# Mutating a helical minibinder against a HyaD/HybD endopeptidase

The target is a HyaD/HybD family hydrogenase maturation endopeptidase from Chloroflexota: MTLETQKCCTLGNILVLGLGNILLQDEGVGVRVVEMLQAEYEFPSDVVIVDGGTLGLELLAYVENAERVVIVDAVEMNRTPGALVRLENSAIPAFITQKLSPHQVGLQDMLALAQLRGQMPRQVVLWGIQGASFDVSLELSPVIAAQVPVLAENVLQELSQWNVAVERIVQSCDSAIVR

The starting binder has 72 residues: VRRRRWDDLDARARALLQLNRAFQKLAAELIRQAKDGGASKRDLHEILDRAQQAQFQYLRENGDDALDDFVQ

In silico complex, binder last:
């Protein structure tokens, strides 16, 4: 009864998707951003945070069932390492097709298939970052590591525009010493 | 929005996340040991490829429902 009177406006299913291979240094940046978001924030049940890794079509069902998606991934755009790009909807496939890295095939295939099926979410946002190094390494390059908090904040801004209430897991107990 | 469908996807998303993390942890440990043993870049990439193939094979054998949902 109270729920009906409040007119619960379903925000719809929201997917935050981190892509890339954490074993290939900066290619793992999307996953690192998602890990930081999960460690530092609480999200409502409408939001699913997914470390997609290098999974391909296995992720398509999640993308097609979301009304809104934000993806974080390393992209090749021949710019200064750490440079950011925000792409939305049809701009994403157009951008990826022109500048593929060897490790972007899964993302391209998934988006192309969703588009072919007419099942793209209402809004898809890609926050991309130009990587610096892609050696076999578990550590992000310093310049990309410095951008992880910036990417995380950009994701939170997208969620805020979608009226998602996100609470920081703040270590206020550490601040309790300060008067 | 149908709650049951989303709840089902939540459960599967969590299982996929756990499986992905398990494979990533295993591959990371293998890479760490190989690097400590002086493996070449080619050898490290071979470890990556085999870890990915093992993950895909495992998902094919145990996670095929995600693909079945797709074909609708």
């Amino acid at each position: 009864m109270t729920l009906e009177t409040q007119k619960c406006c379903t925000l719809g299913n929201i997917l935050v998707l981190g892509l890339g291979n954490i074993l290939l240094q900066d290619e793992g940046v999307g996953v690192r951003v998602v890990e930081m978001l999960q460690a530092e924030y609480e999200f409502p049940s409408d939001v699913v945070i997914v470390d997609g890794g290098t999974l391909g079509l296995e992720l398509l069902a999640y993308v097609e069932n979301a009304e809104r998606v934000v993806i974080v991934d390393a992209v090749e755009m021949n710019r200064t390492p750490g440079a950011l790009v925000r792409l939305e909807n049809s701009a994403i496939p157009a951008f990826i097709t022109q500048k593929l890295s060897p490790h972007q095939v899964g993302l391209q295939d998934m988006l192309a298939l969703a588009q072919l099926r007419g099942q793209m979410p209402r809004q898809v946002v890609l926050w991309g970052i130009q990587g610096a190094s892609f050696d076999v390494s578990l550590e992000l390059s310093p310049v990309i590591a410095a951008q992880v908090p910036v990417l995380a904040e950009n994701v939170l801004q997208e969620l805020s525009q979608w009226n998602v209430a996100v609470e920081r897991i703040v270590q206020s107990c550490d601040s309790a010493i300060v008067r | 929005v149908r709650r049951r469908r989303w709840d089902d996807l939540d459960a599967r998303a969590r299982a996929l996340l756990q499986l992905n993390r398990a494979f990533q942890k295993l591959a990371a440990e293998l890479i760490r040991q190989a690097k400590d043993g002086g493996a070449s870049k080619r050898d490290l990439h071979e470890i990556l490829d085999r870890a990915q193939q093992a993950q895909f094979q495992y998902l094919r054998e145990n996670g095929d429902d995600a693909l079945d949902d797709f074909v609708q």

The binder lays two helices across the site. On helix 1, Trp6 sits against target Asn13, Asp46 and Val48, the next turns gather around target Tyr62, and Asn20 hydrogen-bonds to target Asp51. Farther along, binder Ile31 and the helix 2 residues Leu44 and Leu48 cover a hydrophobic loop patch formed by target Leu23, Leu24 and Val136.

All structures and binding effects here are computed, and none has been tested at the bench. Each trial mutates the best design so far, the incumbent, and is compared with it.

## Trial 1: R5F/L48A/F70Q

Predicted binding is essentially unchanged. Shortened to alanine, binder position 48 gives up target Leu23 and Leu24 and meets Val136 instead. Binder Phe5 only grazes the surface, while the backbone of Gln70 gains a hydrogen bond to target Arg117. These effects may offset one another, and the starting design stays.

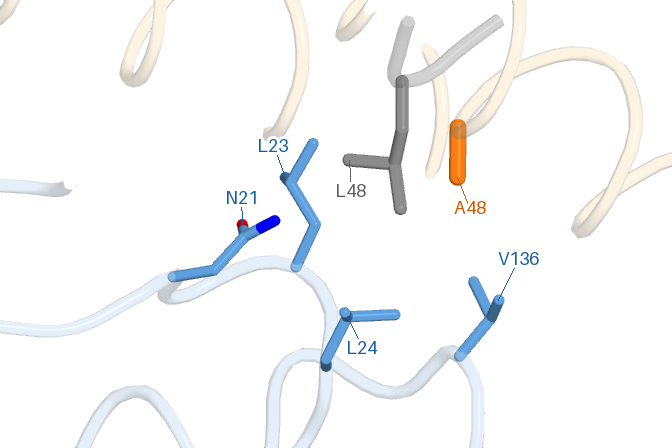
L48A beside target Leu23, Leu24 and Val136, with the old side chain in gray, the new one in orange and target residues in blue. Each close-up shows one of several predicted models, with close polar atoms joined by dashes; only those that persist from model to model count as bonds in the text.

## Trial 2: Q55S

This mutation is predicted to be neutral. Binder Gln55, on helix 2, only brushes target Leu55, and serine makes no lasting contact, so there is probably little to lose. The incumbent keeps its glutamine.

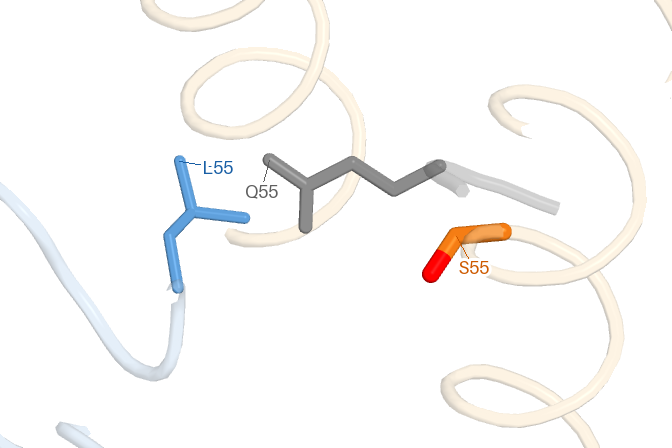
Q55S and target Leu55.

## Trial 3: L48V

The result is a predicted gain, and L48V is carried forward. Binder Val48 keeps leucine's contacts with target Leu23 and Leu24 and adds Val136. Leucine reaches one side of this patch and alanine the other, which suggests that a compact, branched side chain is the size needed to span it.

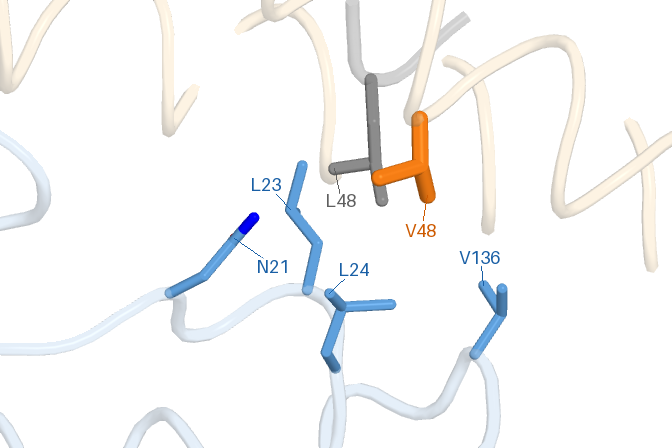
L48V among target Asn21, Leu23, Leu24 and Val136.

## Trial 4: L17F

Phenylalanine brings a predicted loss and is dropped. Like binder Leu17, it touches target Val50 and Tyr62, and it also reaches target Leu55 and Leu59. However, the binder shifts: its Arg4 loses backbone hydrogen bonds and its Trp6 leaves target Leu15. Accommodating the ring seems to cost more along helix 1 than it earns locally.

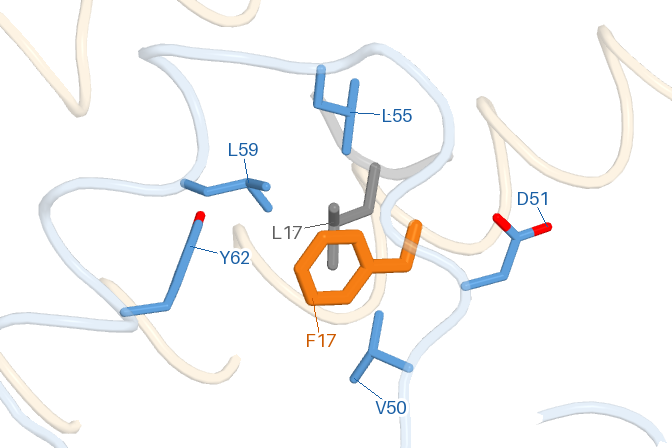
L17F with target Val50, Leu55, Leu59 and Tyr62.

## Trial 5: Q24K

The prediction hardly moves, so the incumbent stands. Binder Lys24 retains glutamine's packing against target Ile22 and forms a salt bridge with target Asp51. Binder Arg21 loses its own bridge to that aspartate, so one charge pair may simply replace another.

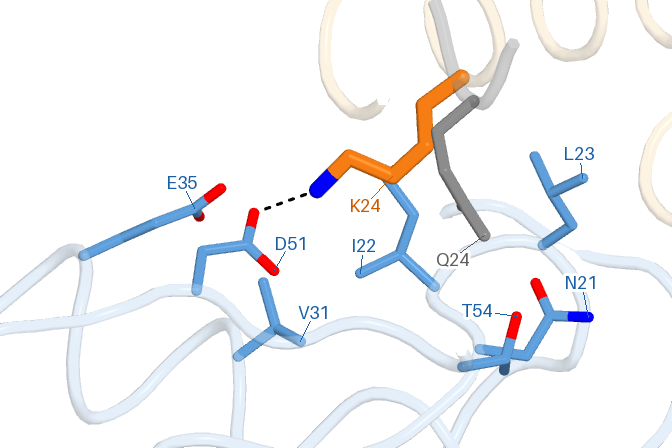
Q24K near target Ile22 and Asp51.

## Trial 6: L17R

Arginine gives a predicted gain and joins the incumbent. Binder position 17 lets go of target Val50 and Tyr62 and only skims target Gln38, which hardly explains the result. The benefit may lie in the accompanying shift, which brings binder Asp10 onto target Val48, binder Leu16 onto target Leu55, and the backbone of binder Ala13 into a hydrogen bond with target Tyr62.

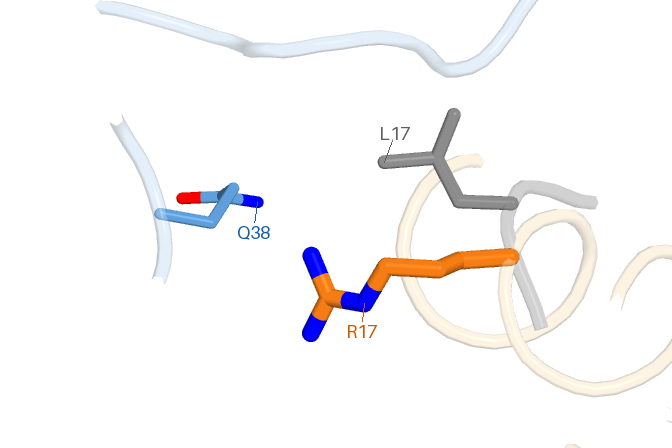
L17R and target Gln38, with the old binder laid onto the new pose.

## Trial 7: I31D/K35L/R60H

Together these cause a large predicted loss and are discarded. The variant cannot be placed reliably on the target, so only the old contacts offer clues. Binder Ile31 rests on target Leu23 and Val136, binder Lys35 hydrogen-bonds to that valine's backbone, and binder Arg60 pairs with target Glu58. Burying aspartate is costly, leucine's side chain cannot hydrogen-bond, and histidine is mostly uncharged, so any of the three could contribute.

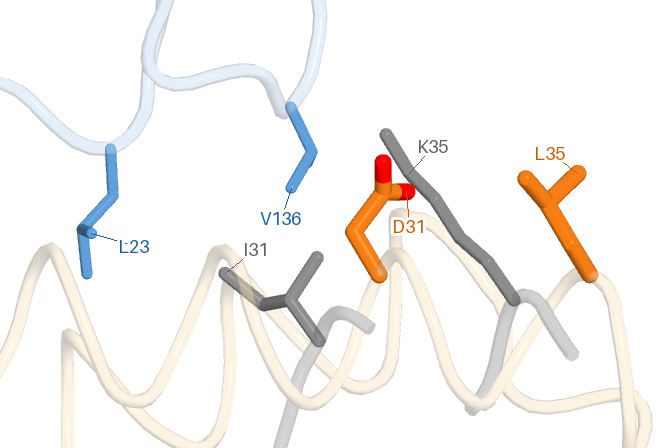
I31D and K35L near target Leu23 and Val136, with the variant laid onto the earlier design's pose.

## Trial 8: A13L

A predicted loss follows, and alanine stays. Binder Leu13 preserves the contacts with target Tyr62 and adds target Val50, but the binder moves and its Trp6 comes away from target Asn13, Ile14 and Leu15. As with L17F, extra bulk on this face of helix 1 appears to unseat the tryptophan.

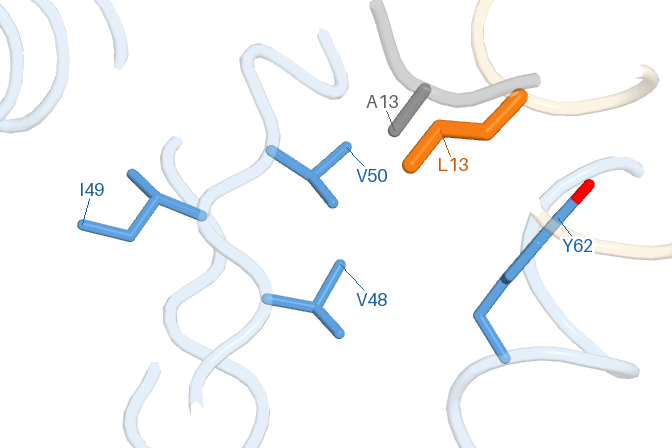
A13L beside target Val48, Ile49, Val50 and Tyr62.

## Trial 9: W6F

The smaller aromatic produces a predicted loss and is not kept. Binder Phe6 occupies much of tryptophan's site but no longer reaches target Leu15 or Tyr62. It also lacks the indole NH, and the hydrogen bond to the backbone of target Asp46 disappears. Both ring size and that donor probably matter.

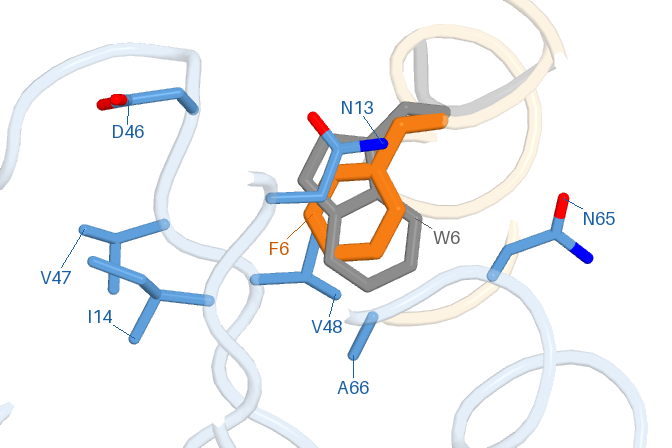
W6F among target Asn13, Ile14, Asp46, Val48, Asn65 and Ala66.

## Trial 10: L9I

Swapping isomers makes no appreciable predicted difference. Either side chain at binder position 9 lies against target Ala61, Tyr62 and Asn65. Binder Trp6 and Ala13 shed some contacts, apparently at little cost, and the incumbent is unchanged.

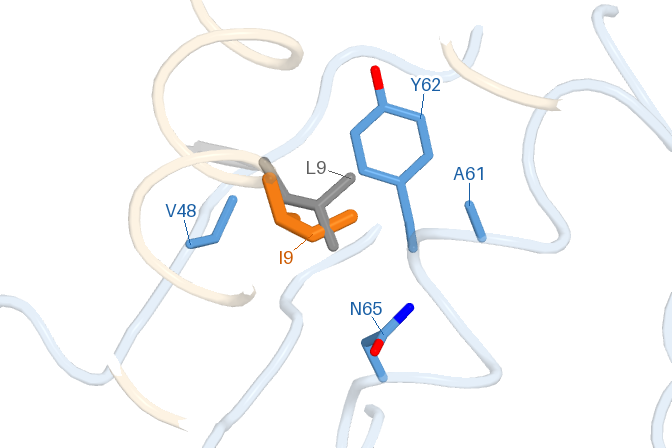
L9I against target Ala61, Tyr62 and Asn65.

## Trial 11: Q24L

This is a predicted tie, so glutamine remains. Binder Leu24 holds on to target Ile22 and adds target Leu23, while binder Ala28 loses target Leu138. With glutamine, lysine and leucine faring alike, position 24 looks tolerant.

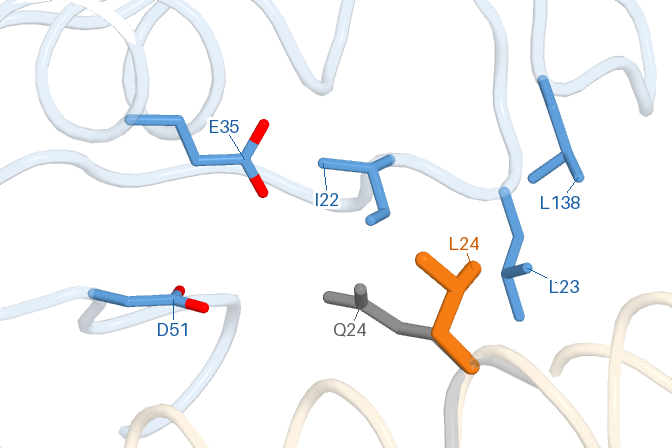
Q24L with target Ile22, Leu23 and Leu138.

## Trial 12: D10H/I31V/L59K

The combination is a predicted loss and is set aside. Binder His10 adds hydrogen bonds to the backbone of target Ser45 and Val47, and Lys59 touches target Leu55 as leucine does. However, the shorter binder Val31 misses target Leu23, and binder Trp6 and Ala13 lose target Tyr62. Lost packing may outweigh the new bonds, though no single mutation can be blamed.

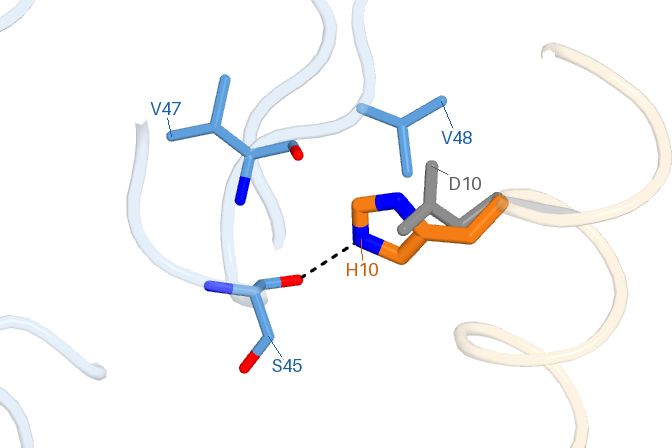
D10H beside target Ser45, Val47 and Val48.

## Trial 13: Q52N

Predicted binding stays level, and the incumbent holds. Binder Gln52 leans on target Asn21 and hydrogen-bonds to target Thr54, whereas the shorter asparagine makes only glancing contact. That bond seems to be worth little, perhaps because water can replace it.

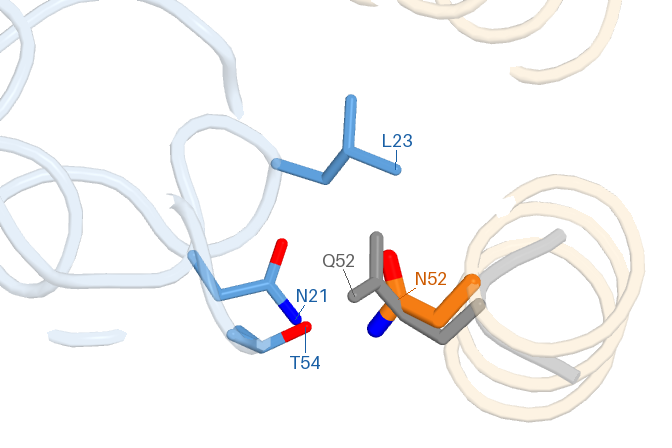
Q52N near target Asn21, Leu23 and Thr54.

## Trial 14: L9I/K35Y/V48M

Here the predicted loss is large, and nothing is retained. Binder Ile9 keeps leucine's partners and is neutral alone, which points toward the other two mutations. Binder Tyr35 loses lysine's hydrogen bond to the backbone of target Val136, and binder Met48 touches target Leu23 and Leu24 without reaching Val136. A looser hold on that loop is a plausible cause.

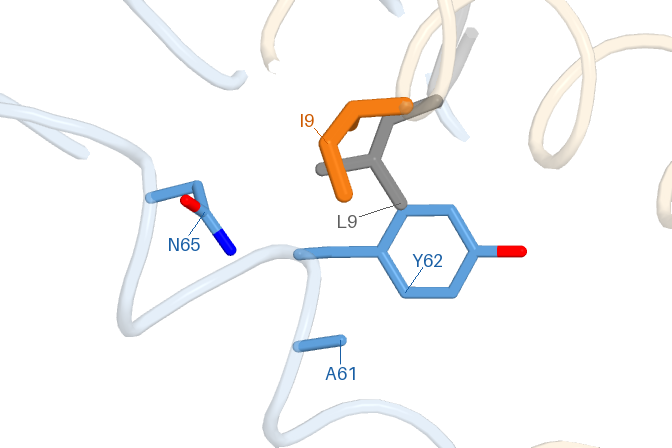
L9I with target Ala61, Tyr62 and Asn65.

## Trial 15: L9Y/N20D/Q24L

This set is rejected with a large predicted loss. Binder Tyr9 keeps its packing and adds a hydrogen bond to target Asn65, while Leu24 makes the contacts it makes alone. Binder Asn20, which hydrogen-bonds to both backbone and side chain of target Asp51, becomes a negative charge beside that carboxylate. Repulsion is the likeliest explanation, although N20D is not tested separately.

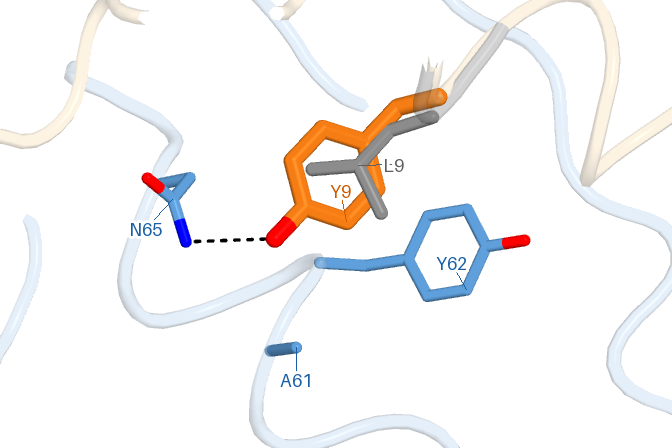
L9Y beside target Ala61, Tyr62 and Asn65.

## Trial 16: W6T

Threonine leads to a large predicted loss, so tryptophan stays. Binder Thr6 forfeits the indole's whole network and touches only target Leu11, while binder Asp10 and Ala13 also lose packing. The decline from tryptophan through phenylalanine to threonine suggests that a large ring anchors this end of helix 1.

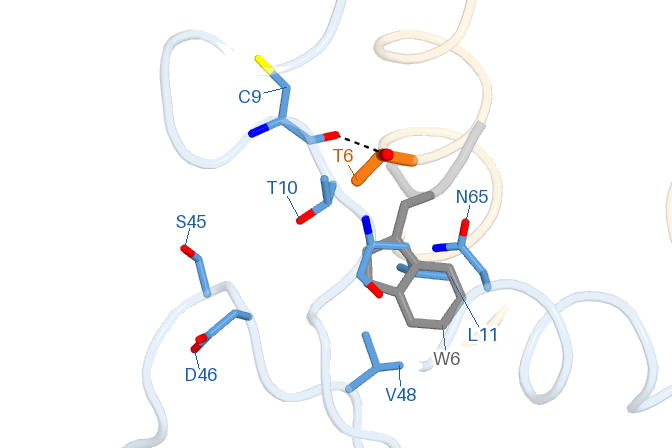
W6T with target Leu11, Asp46, Val48 and Asn65.

## Trial 17: L16Q/F56N/G63I

These three deliver a predicted gain and are all carried forward. Binder Gln16 trades leucine's contact with target Leu55 for hydrogen bonds to target Tyr62 and the Asp51 backbone. Binder Asn56 stays against target Leu55 and hydrogen-bonds to target Thr54, where phenylalanine only packs. Binder Ile63, like the glycine before it, has no stable partner. The new polar bonds probably help, but the credit cannot be divided.

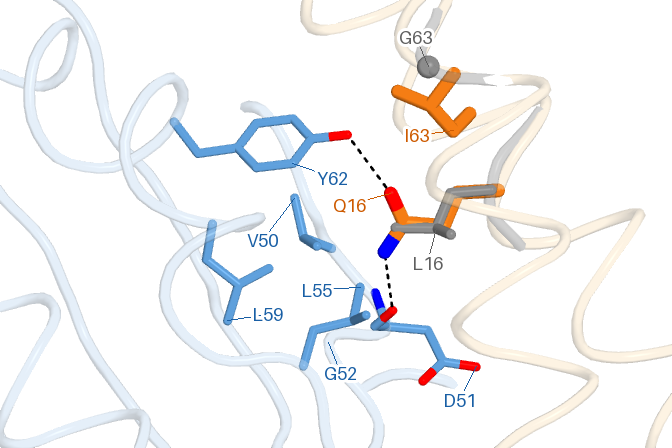
L16Q and G63I, shown with target Asp51, Leu55 and Tyr62.

## Trial 18: Q52E

Neither a gain nor a loss is predicted, and glutamine is kept. Binder Glu52 maintains the hydrogen bond to target Thr54 and packs against it, but gives up target Asn21. Together with Q52N, this suggests that the position accepts several polar side chains.

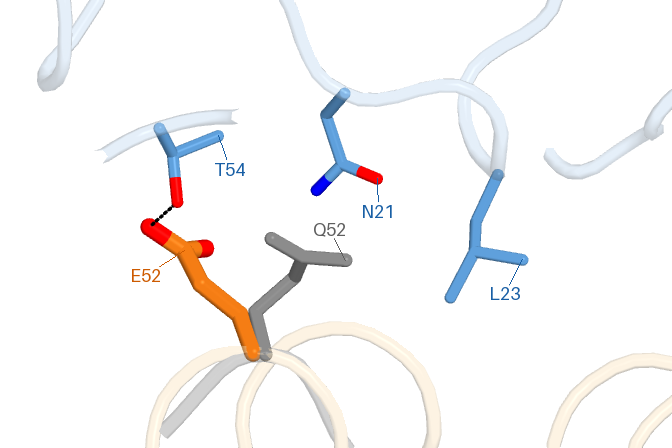
Q52E beside target Asn21, Leu23 and Thr54.

## The resulting design

The best design carries L16Q/L17R/L48V/F56N/G63I, with a large predicted gain over the start and a confidently modeled interface.

Its sequence is: VRRRRWDDLDARARAQRQLNRAFQKLAAELIRQAKDGGASKRDLHEIVDRAQQAQNQYLRENIDDALDDFVQ

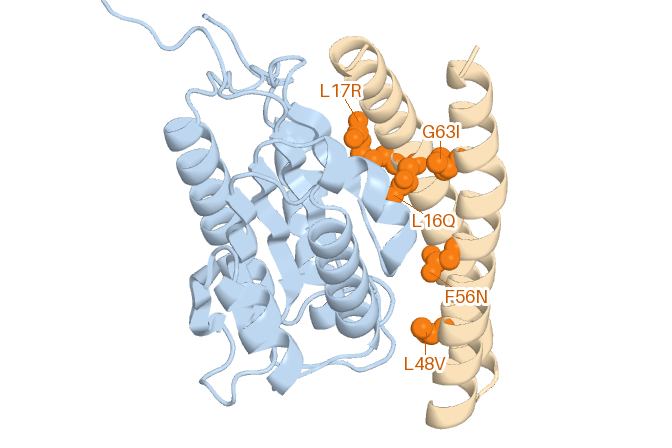
The whole final complex, with the target in pale blue, the binder in pale orange and side chains that differ from the start as orange spheres.

## What this target wants from a binder

The predictions favor a hold on both ends of the site. At one end, binder Trp6 supplies a broad ring against target Ile14, Leu15, Val48 and Tyr62, plus a hydrogen bond to the backbone of target Asp46. At the other, binder Ile31 and Val48 fit branched hydrophobic side chains into the patch of target Leu23, Leu24 and Val136, while binder Lys35 donates a hydrogen bond to the loop backbone. The evidence for positions 31 and 35 comes only from combined mutations.

Between those ends, the favored design uses neutral amides: binder Gln16, Asn20 and Asn56 bond to target Tyr62, Asp51 and Thr54, though none is tested alone. Binder position 13 is predicted to do better with alanine than leucine, and position 17 with arginine than leucine or phenylalanine, apparently through how helix 1 settles. Binder positions 24, 52 and 55 tolerate the single substitutions tried, and position 9 accepts isoleucine.

The predictions argue against shrinking binder Trp6 or adding hydrophobic bulk at positions 13 and 17, even when that bulk makes new contacts. More tentatively, they disfavor an acid beside target Asp51 or in the hydrophobic patch, and changes that release target Val136.